# Side-chain replacements in a minibinder against a bacterial DUF6036 domain-containing protein

Target sequence: MELTSFETITRALNDSQVRYLVVGGLAVVAHGYVRFTADVDLVLALAPENIVKAFEALEPLGYHPTVPVTAEQFANPETRRLWIEEKGMTVLNLYSDRFRGTSVDLFVNIPFNFEDEYDRALSGELVPGLTVRFVSLETLITMKERVGRPQDLLDVEHLRMILAEREKQ

Starting binder sequence: SEEKRREIIRLLFRFLFSPNEDEDDEYIAKFIKVISDDDDDDDDSFYGILMKNLKKFKKAKKKFLKLKLR

Predicted complex (target, then binder):
Amino acid sequence: MELTSFETITRALNDSQVRYLVVGGLAVVAHGYVRFTADVDLVLALAPENIVKAFEALEPLGYHPTVPVTAEQFANPETRRLWIEEKGMTVLNLYSDRFRGTSVDLFVNIPFNFEDEYDRALSGELVPGLTVRFVSLETLITMKERVGRPQDLLDVEHLRMILAEREKQ
Amino acid sequence: SEEKRREIIRLLFRFLFSPNEDEDDEYIAKFIKVISDDDDDDDDSFYGILMKNLKKFKKAKKKFLKLKLR
Repeated sequence: MELTSFETITRALNDSQVRYLVVGGLAVVAHGYVRFTADVDLVLALAPENIVKAFEALEPLGYHPTVPVTAEQFANPETRRLWIEEKGMTVLNLYSDRFRGTSVDLFVNIPFNFEDEYDRALSGELVPGLTVRFVSLETLITMKERVGRPQDLLDVEHLRMILAEREKQ
Repeated sequence: SEEKRREIIRLLFRFLFSPNEDEDDEYIAKFIKVISDDDDDDDDSFYGILMKNLKKFKKAKKKFLKLKLR
């Protein structure tokens, strides 16, 4: 993944006023554990109009679902419920031929209270004027413990060391 | 401070995605400068963890780039 890919994606989302939080490996980096990561992992506010804005913002960048689903299907809460309950789906993957090294994963469910998390998110600027919100450290740890894959547990080890140093204040 | 944290985050992503090892030493020097500019900051233990990780990642990136050149 290239920095210009992440900047281009977040600029497109911000210009369309999409409400989102960066999670996953990029959030791990933002909190101070630098390691290789390849995907942009996003949690969207799941209001239908916000989801449609997100797909419309990403389409000019060439991003399309890797499975045959539409923005309207993703925006439909009942459709997402069936995906979760019947298929065990956690993310919808988007890929782009223009940014082949950078896939985008959209969470199909919000694993936290979105508005509370949005208000307490770690805010960073990738370039002047490009503000990006990352999930809080505590929420990131909880999310990775729930997933529990080997990389997630390695991330948790490092993130808990960072959390422990913050709490020594 | 919040401005210090914003600058650290910006540098983290530029370091992560830097395409060559020549720039890595420059980013590490910028980290040191940002960390050192606030004498009243009691977060020395966090910055120690951060600097250790940055040096480990620099070595991992260098190894990765050598494998691609073979």

All structures and effects on binding described here are computed, and none has been tested by experiment.

## Asp43Asn/Ser45Thr/Phe57Tyr

In binder helix 3, Asp43 grazes target Gln169, Ser45 rests against target Glu165, and Phe57 covers target Val34, Arg35 and Phe36. With these replacements, the binder is predicted to hold the target more loosely than the starting design does. Asn43 makes fuller contact and the other two keep their partners, so the contacts do not explain the loss.

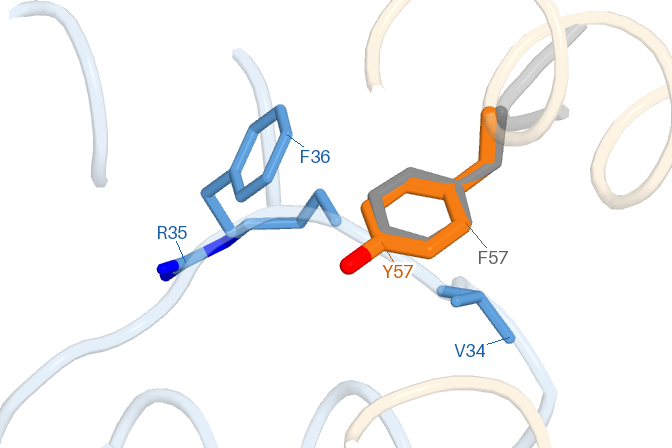
Phe57Tyr beside target Val34, Arg35 and Phe36, with the old side chain gray, the new one orange and target residues blue. Dashes in these pictures mark polar contacts in a single prediction; the text follows the consensus of the predictions, so the two can differ.

## Phe57Trp/Ala60Met

Binder Phe57 lies along the target loop from Val34 to Phe36, while binder Ala60 only just reaches Phe36. If both are enlarged, the design is expected to bind far less strongly than the start. No reliable bound arrangement emerges. Crowding against the loop is plausible, but either replacement could be responsible.

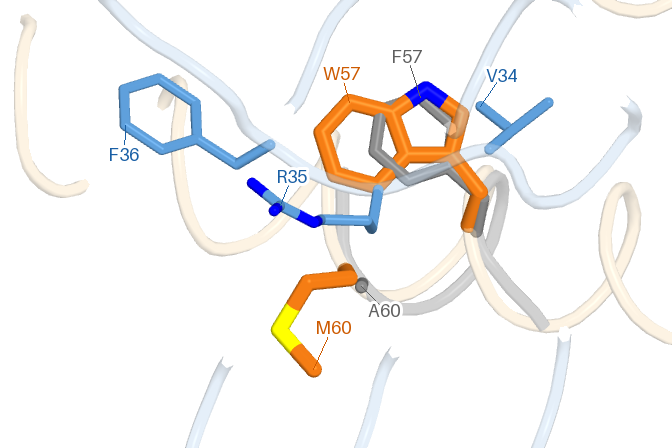
Phe57Trp/Ala60Met with target Val34, Arg35 and Phe36.

## Phe13Met/Asp43Ala/Phe46Val

Phe13, in binder helix 1, sits in a hydrophobic pocket of target Phe6, Leu26, Val29, Ala30, Leu126 and Phe134. Binder Asp43 brushes target Gln169, and binder Phe46 meets target Ile162. Once these replacements are introduced, the design becomes a far weaker predicted binder than the start. It cannot be placed on the target with confidence, perhaps because two hydrophobic patches lose an aromatic ring at once.

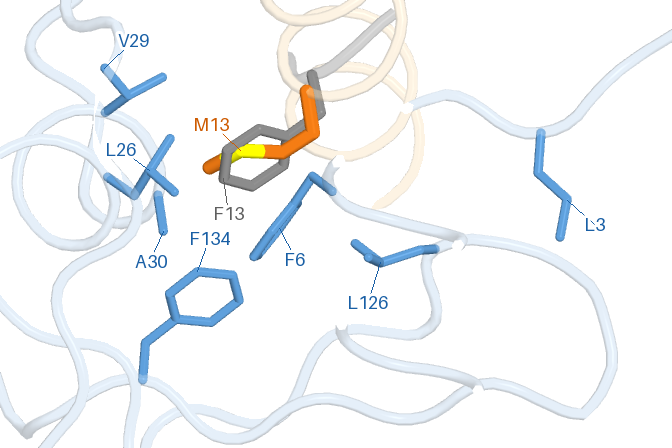
Phe13Met with target residues including Phe6, Leu26 and Phe134.

## Arg10Gly/Leu54Phe

Arg10 in binder helix 1 lightly touches target Glu125 and Leu126, and Leu54 in helix 3 leans on target Val34. For this pair, the prediction is looser binding than at the start. Both positions keep their partners, and contacts even appear elsewhere, including binder Arg6 with target Ser123. The cost may instead come from glycine destabilizing the helix or from the bulk of phenylalanine.

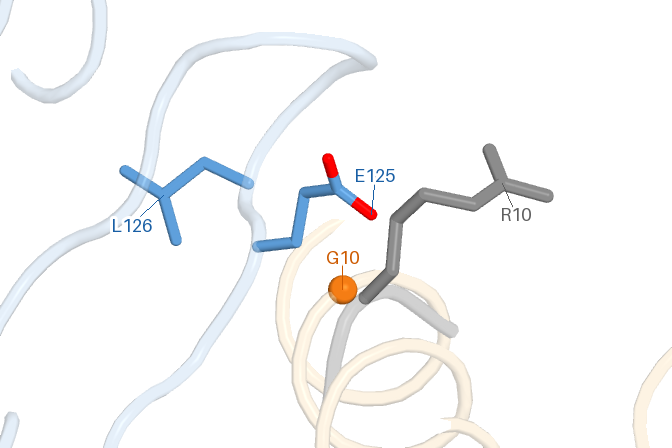
Arg10Gly beside target Glu125 and Leu126.

## Phe13Leu

The ring of binder Phe13 spans the target pocket, from helical Phe6 and Leu26 to the strand residues Leu126 and Phe134. If it alone becomes leucine, the binder is expected to bind less strongly than the start. Leu13 retains only target Val29, the binder shifts, and its Ile9 leaves target Leu122 and Gly124 for Ala30. Leucine is hydrophobic but appears too small to fill the pocket by itself.

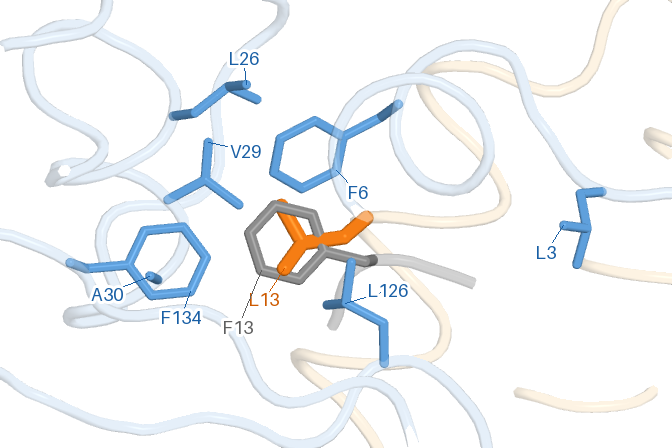
Phe13Leu among target residues including Val29, Leu126 and Phe134.

## Phe13Ile/Phe15Val

Binder Phe13 occupies the pocket, whereas nearby Phe15 merely skims target Val34. Once both rings give way to branched side chains, the design becomes a weaker modelled binder than the start. Ile13 reaches only target Phe6 and Ala30, Val15 has no stable contact, and the binder moves. Incomplete filling is again a likely cause, and β-branched residues also tend to suit helices poorly.

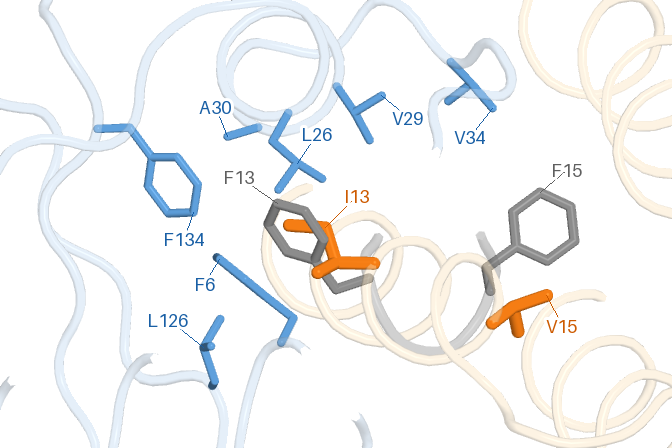
Phe13Ile/Phe15Val with target residues including Phe6, Ala30 and Val34.

## Phe13Tyr/Asp42Arg/Ala60Val

Alongside the pocket residue Phe13, this design changes binder Asp42 and Ala60, which graze target Gln169 and Phe36, respectively. The computed result is a looser hold than the starting design has. Tyr13 hydrogen-bonds to the backbone of target Leu26 and Ala30 but loses Phe6, and the binder shifts. Val60 meets target Phe36, while Arg42 finds no steady partner. Accommodating the hydroxyl may displace the helix, although its effect is not isolated.

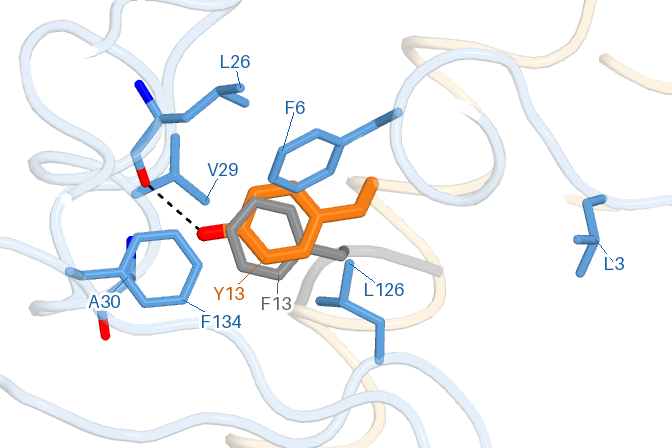
Phe13Tyr among target residues including Phe6, Leu26 and Ala30.

## Leu50Ile

Leu50 in binder helix 3 lies against Gly32 of the target loop. If it is replaced by isoleucine, the binder is predicted to bind more strongly, making this the best design so far, and Leu50Ile is carried forward. Ile50 still touches Gly32, while binder Leu12 moves from target Val29 to Val34 and binder Phe15 settles onto Val34 too. Glycine leaves the target backbone exposed, and the earlier branching of isoleucine may fit it better.

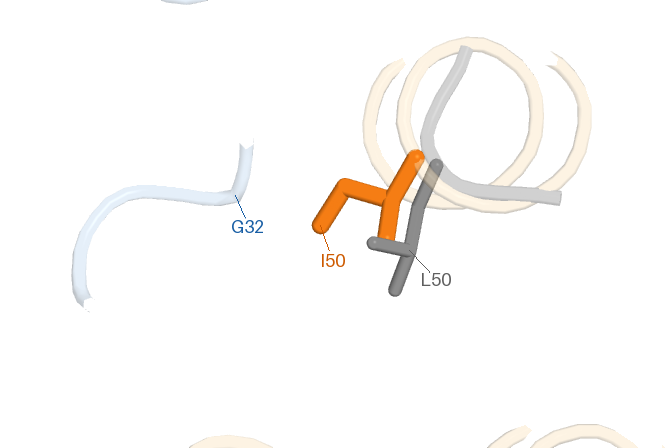
Leu50Ile against target Gly32.

## Phe13Val/Phe17Asn/Ile50Ser

Binder Phe13 fills the pocket, Phe17 covers target Met1, Glu2 and Leu3, and Ile50 meets target Gly32. Once all three are replaced, predicted binding becomes far weaker than in the best design so far. No dependable complex is obtained, probably because smaller or polar side chains strip hydrophobic surface from both contacting helices.

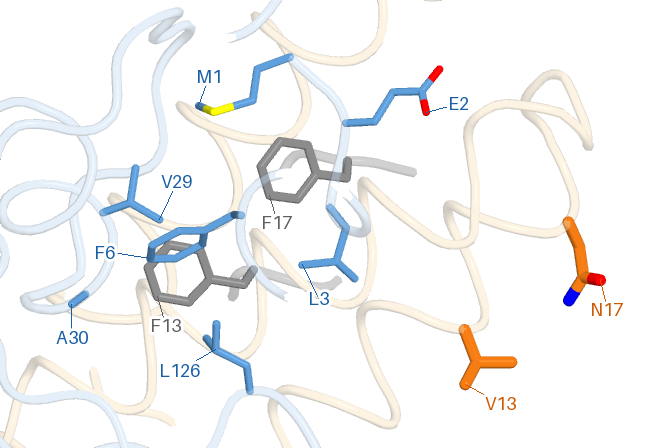
Phe13Val/Phe17Asn, laid onto the earlier design's pose, near target residues including Met1, Leu3 and Phe6.

## Asp24Leu/Asp43Gln

Asp24 in binder helix 2 has no lasting target contact, and binder Asp43 now hydrogen-bonds to target Gln169. With this pair, the binder is predicted to grip the target more tightly, and both replacements are kept. Gln43 preserves the hydrogen bond, Leu24 stays off the interface, and binder Arg5 picks up contact with target Leu122. Removing negative charge from two acidic stretches of the binder may help, but neither replacement can be credited alone.

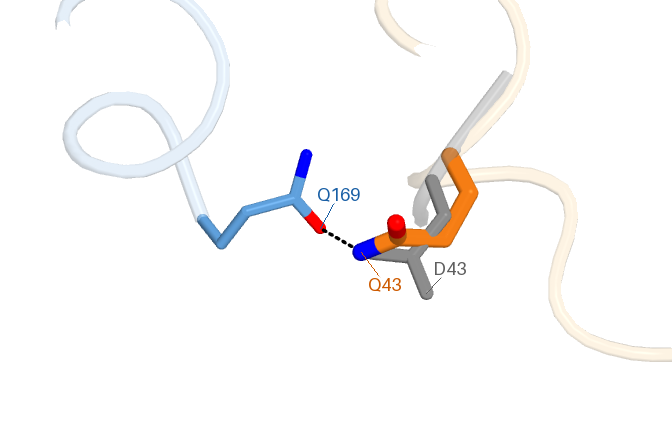
Asp43Gln beside target Gln169.

## Asn53Gln

Asn53 in binder helix 3 contacts target Tyr33 and Val34 and hydrogen-bonds to the Val34 backbone. If it is lengthened to glutamine, the binder is expected to bind less strongly than the best design so far. Gln53 keeps the hydrogen bond and the Tyr33 contact but no longer nestles against Val34. The shorter amide seems to allow bonding and close packing together.

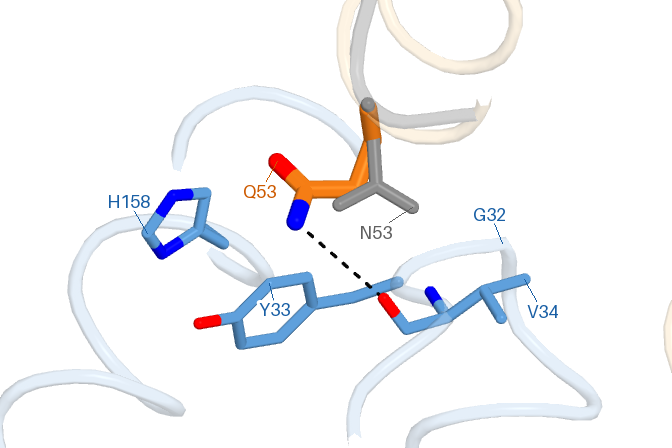
Asn53Gln with target Gly32, Tyr33, Val34 and His158.

## Phe13Leu/Leu16Phe/Phe64Tyr

Binder Leu16, one turn from Phe13 in its pocket, touches target Val29 and Val34, while Phe64 in helix 3 meets target Phe36. Once these replacements are made, the design is predicted to be neither appreciably tighter nor weaker, and it is not adopted. Leu13 contacts target Ala30, Leu126 and Phe134, and Phe16 extends to target Leu26 and Thr37. Because Phe13Leu alone is unfavorable in the starting design, the new ring may be compensating for the lost one.

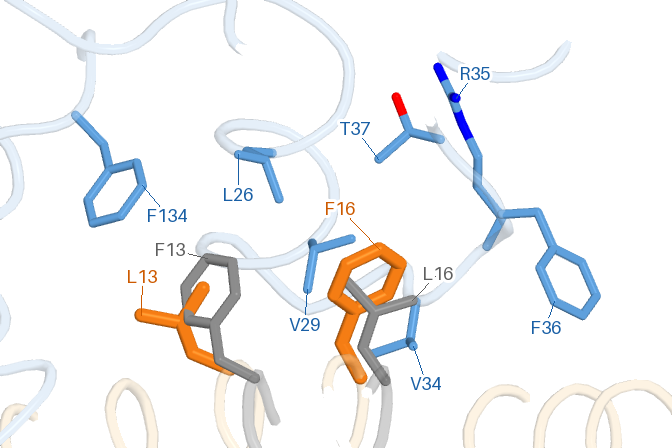
Phe13Leu/Leu16Phe with target residues including Leu26, Thr37 and Phe134.

## Leu16Phe/Gly48Lys/Ile49Val

Binder Leu16 contacts target Val29 and Val34. In binder helix 3, Gly48 has no steady partner and Ile49 rests on target Met161 and Glu165. For this combination, modelled binding is looser than in the best design so far. Phe16 again adds target Leu26 and Thr37, Lys48 remains unengaged, and Val49 loses Met161. Reduced packing at position 49 or crowding between Phe16 and Phe13 could account for the decline.

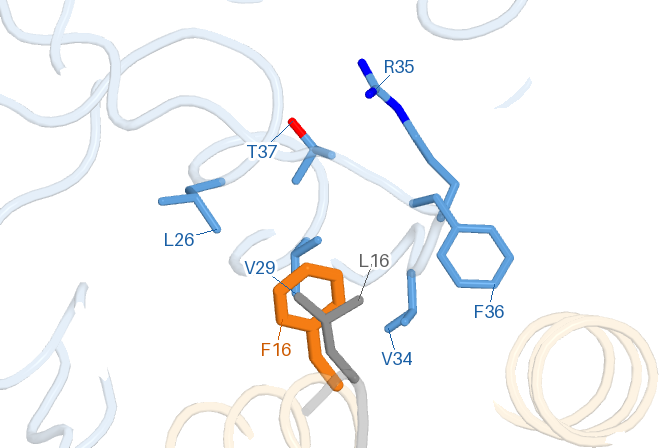
Leu16Phe near target residues including Leu26, Val29 and Thr37.

## Phe64Tyr

Binder Phe64 lies against target Phe36. If it alone becomes tyrosine, the binder is expected to bind about as strongly, so the best design so far stands. Tyr64 keeps the same contact, suggesting that the ring does the packing and the hydroxyl is simply tolerated.

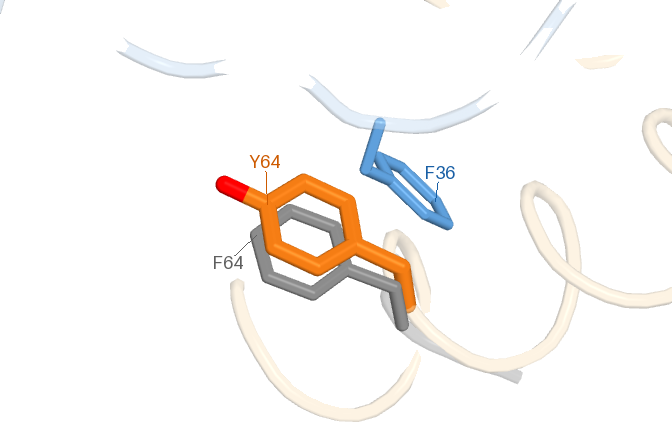
Phe64Tyr against target Phe36.

## Arg5Met/Ser45Gly/Phe64Tyr

Arg5 in binder helix 1 rests on target Leu122, while binder Ser45 and Phe64 meet target Glu165 and Phe36. Once these replacements are introduced, the design becomes a tighter predicted binder, and all three are retained. Met5 only grazes target Ala30 and Leu122, Gly45 scarcely reaches Glu165, and Tyr64 stays on Phe36. Binder Ile49 gains target Ile162. Since Phe64Tyr alone is neutral, the benefit probably involves the other replacements, perhaps with glycine letting helix 3 settle closer.

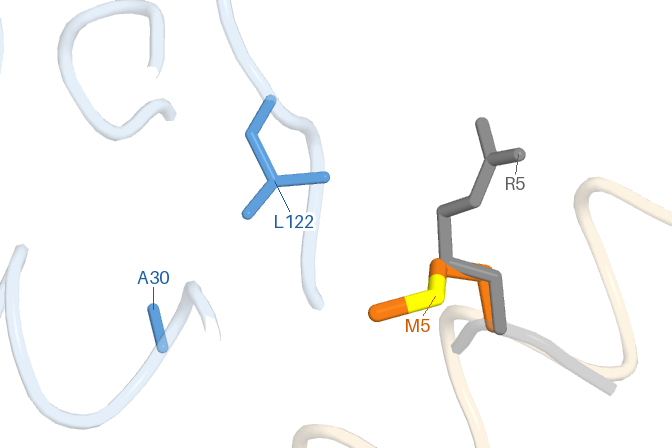
Arg5Met beside target Ala30 and Leu122.

## Phe13Leu/Asp40Gly/Ile49Val

Binder Phe13 fills the pocket, Asp40 lies in a loop with no stable target contact, and Ile49 now spans target Met161, Ile162 and Glu165. With these replacements, computed binding is looser than in the best design so far. Leu13 keeps only target Val29, Val49 keeps only Glu165, and Gly40 remains unengaged. Lost hydrophobic packing at either shortened side chain is a likely cause.

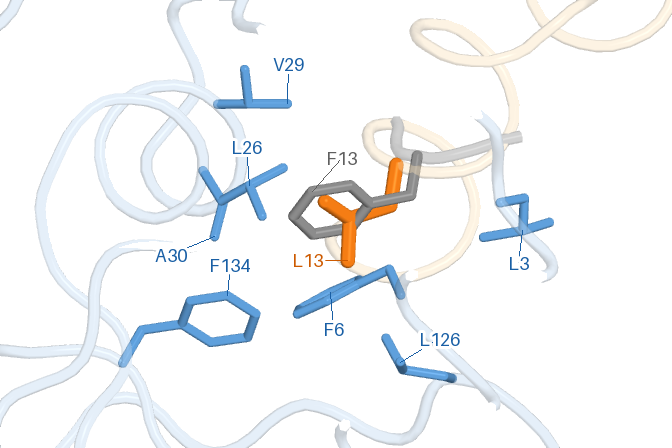
Phe13Leu among target residues including Phe6, Val29 and Leu126.

## Leu16Phe/Ala60Ile

Binder Leu16 sits on target Val29 and Val34, and binder Ala60 brushes target Phe36. If both are enlarged, the binder is predicted to bind less strongly than the best design so far. Phe16 adds target Thr37 and Ile60 presses against Phe36, but binder Arg10 loses target Leu126. Extra bulk along the loop may disturb the fit elsewhere.

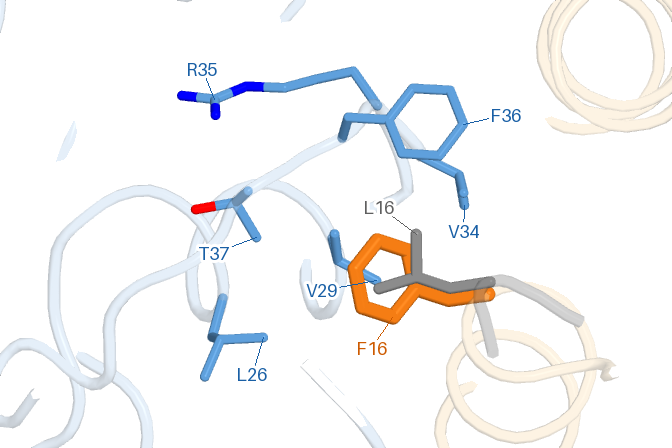
Leu16Phe near target residues including Val29, Val34 and Thr37.

## The final design and what the predictions favor

The best design overall carries Arg5Met/Asp24Leu/Asp43Gln/Ser45Gly/Leu50Ile/Phe64Tyr. It is predicted to bind far more strongly than the start, with a confidently modelled interface.

Final binder sequence: SEEKMREIIRLLFRFLFSPNEDELDEYIAKFIKVISDDDDDDQDGFYGIIMKNLKKFKKAKKKYLKLKLR

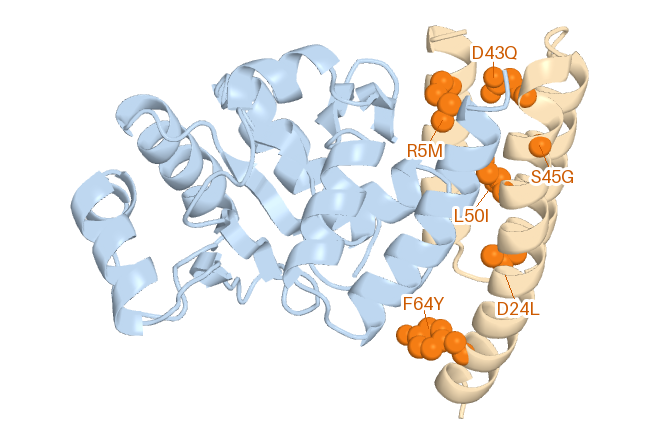
The final complex, with the target pale blue, the binder pale orange and side chains that differ from the start as orange spheres.

The predictions favor a largely hydrophobic face built from binder helices 1 and 3. In helix 1, phenylalanine at position 13 fills the pocket around target Leu26 and Phe134. It is flanked by Ile9 on target Leu122 and Gly124, Leu16 on target Val29 and Val34, and Phe17 on the target's N-terminus.

Along the target loop from Gly32 to Phe36, the favored binder has isoleucine at 50, asparagine at 53 for the backbone hydrogen bond, leucine at 54, phenylalanine at 57, and phenylalanine or tyrosine at 64. Binder Phe46 and Ile49 cover the target helix around Ile162. Leu24 with Gln43, and Met5 with Gly45, are supported only in combination.

The predictions disfavor tyrosine at binder position 13, or a smaller residue there without a compensating neighbor, as well as glutamine at 53. Designs that shorten position 49 or enlarge 54, 57 or 60 also fare worse, though always with other replacements present. Added contacts alone do not ensure stronger predicted binding, and this target appears to prefer side chains sized to the space available.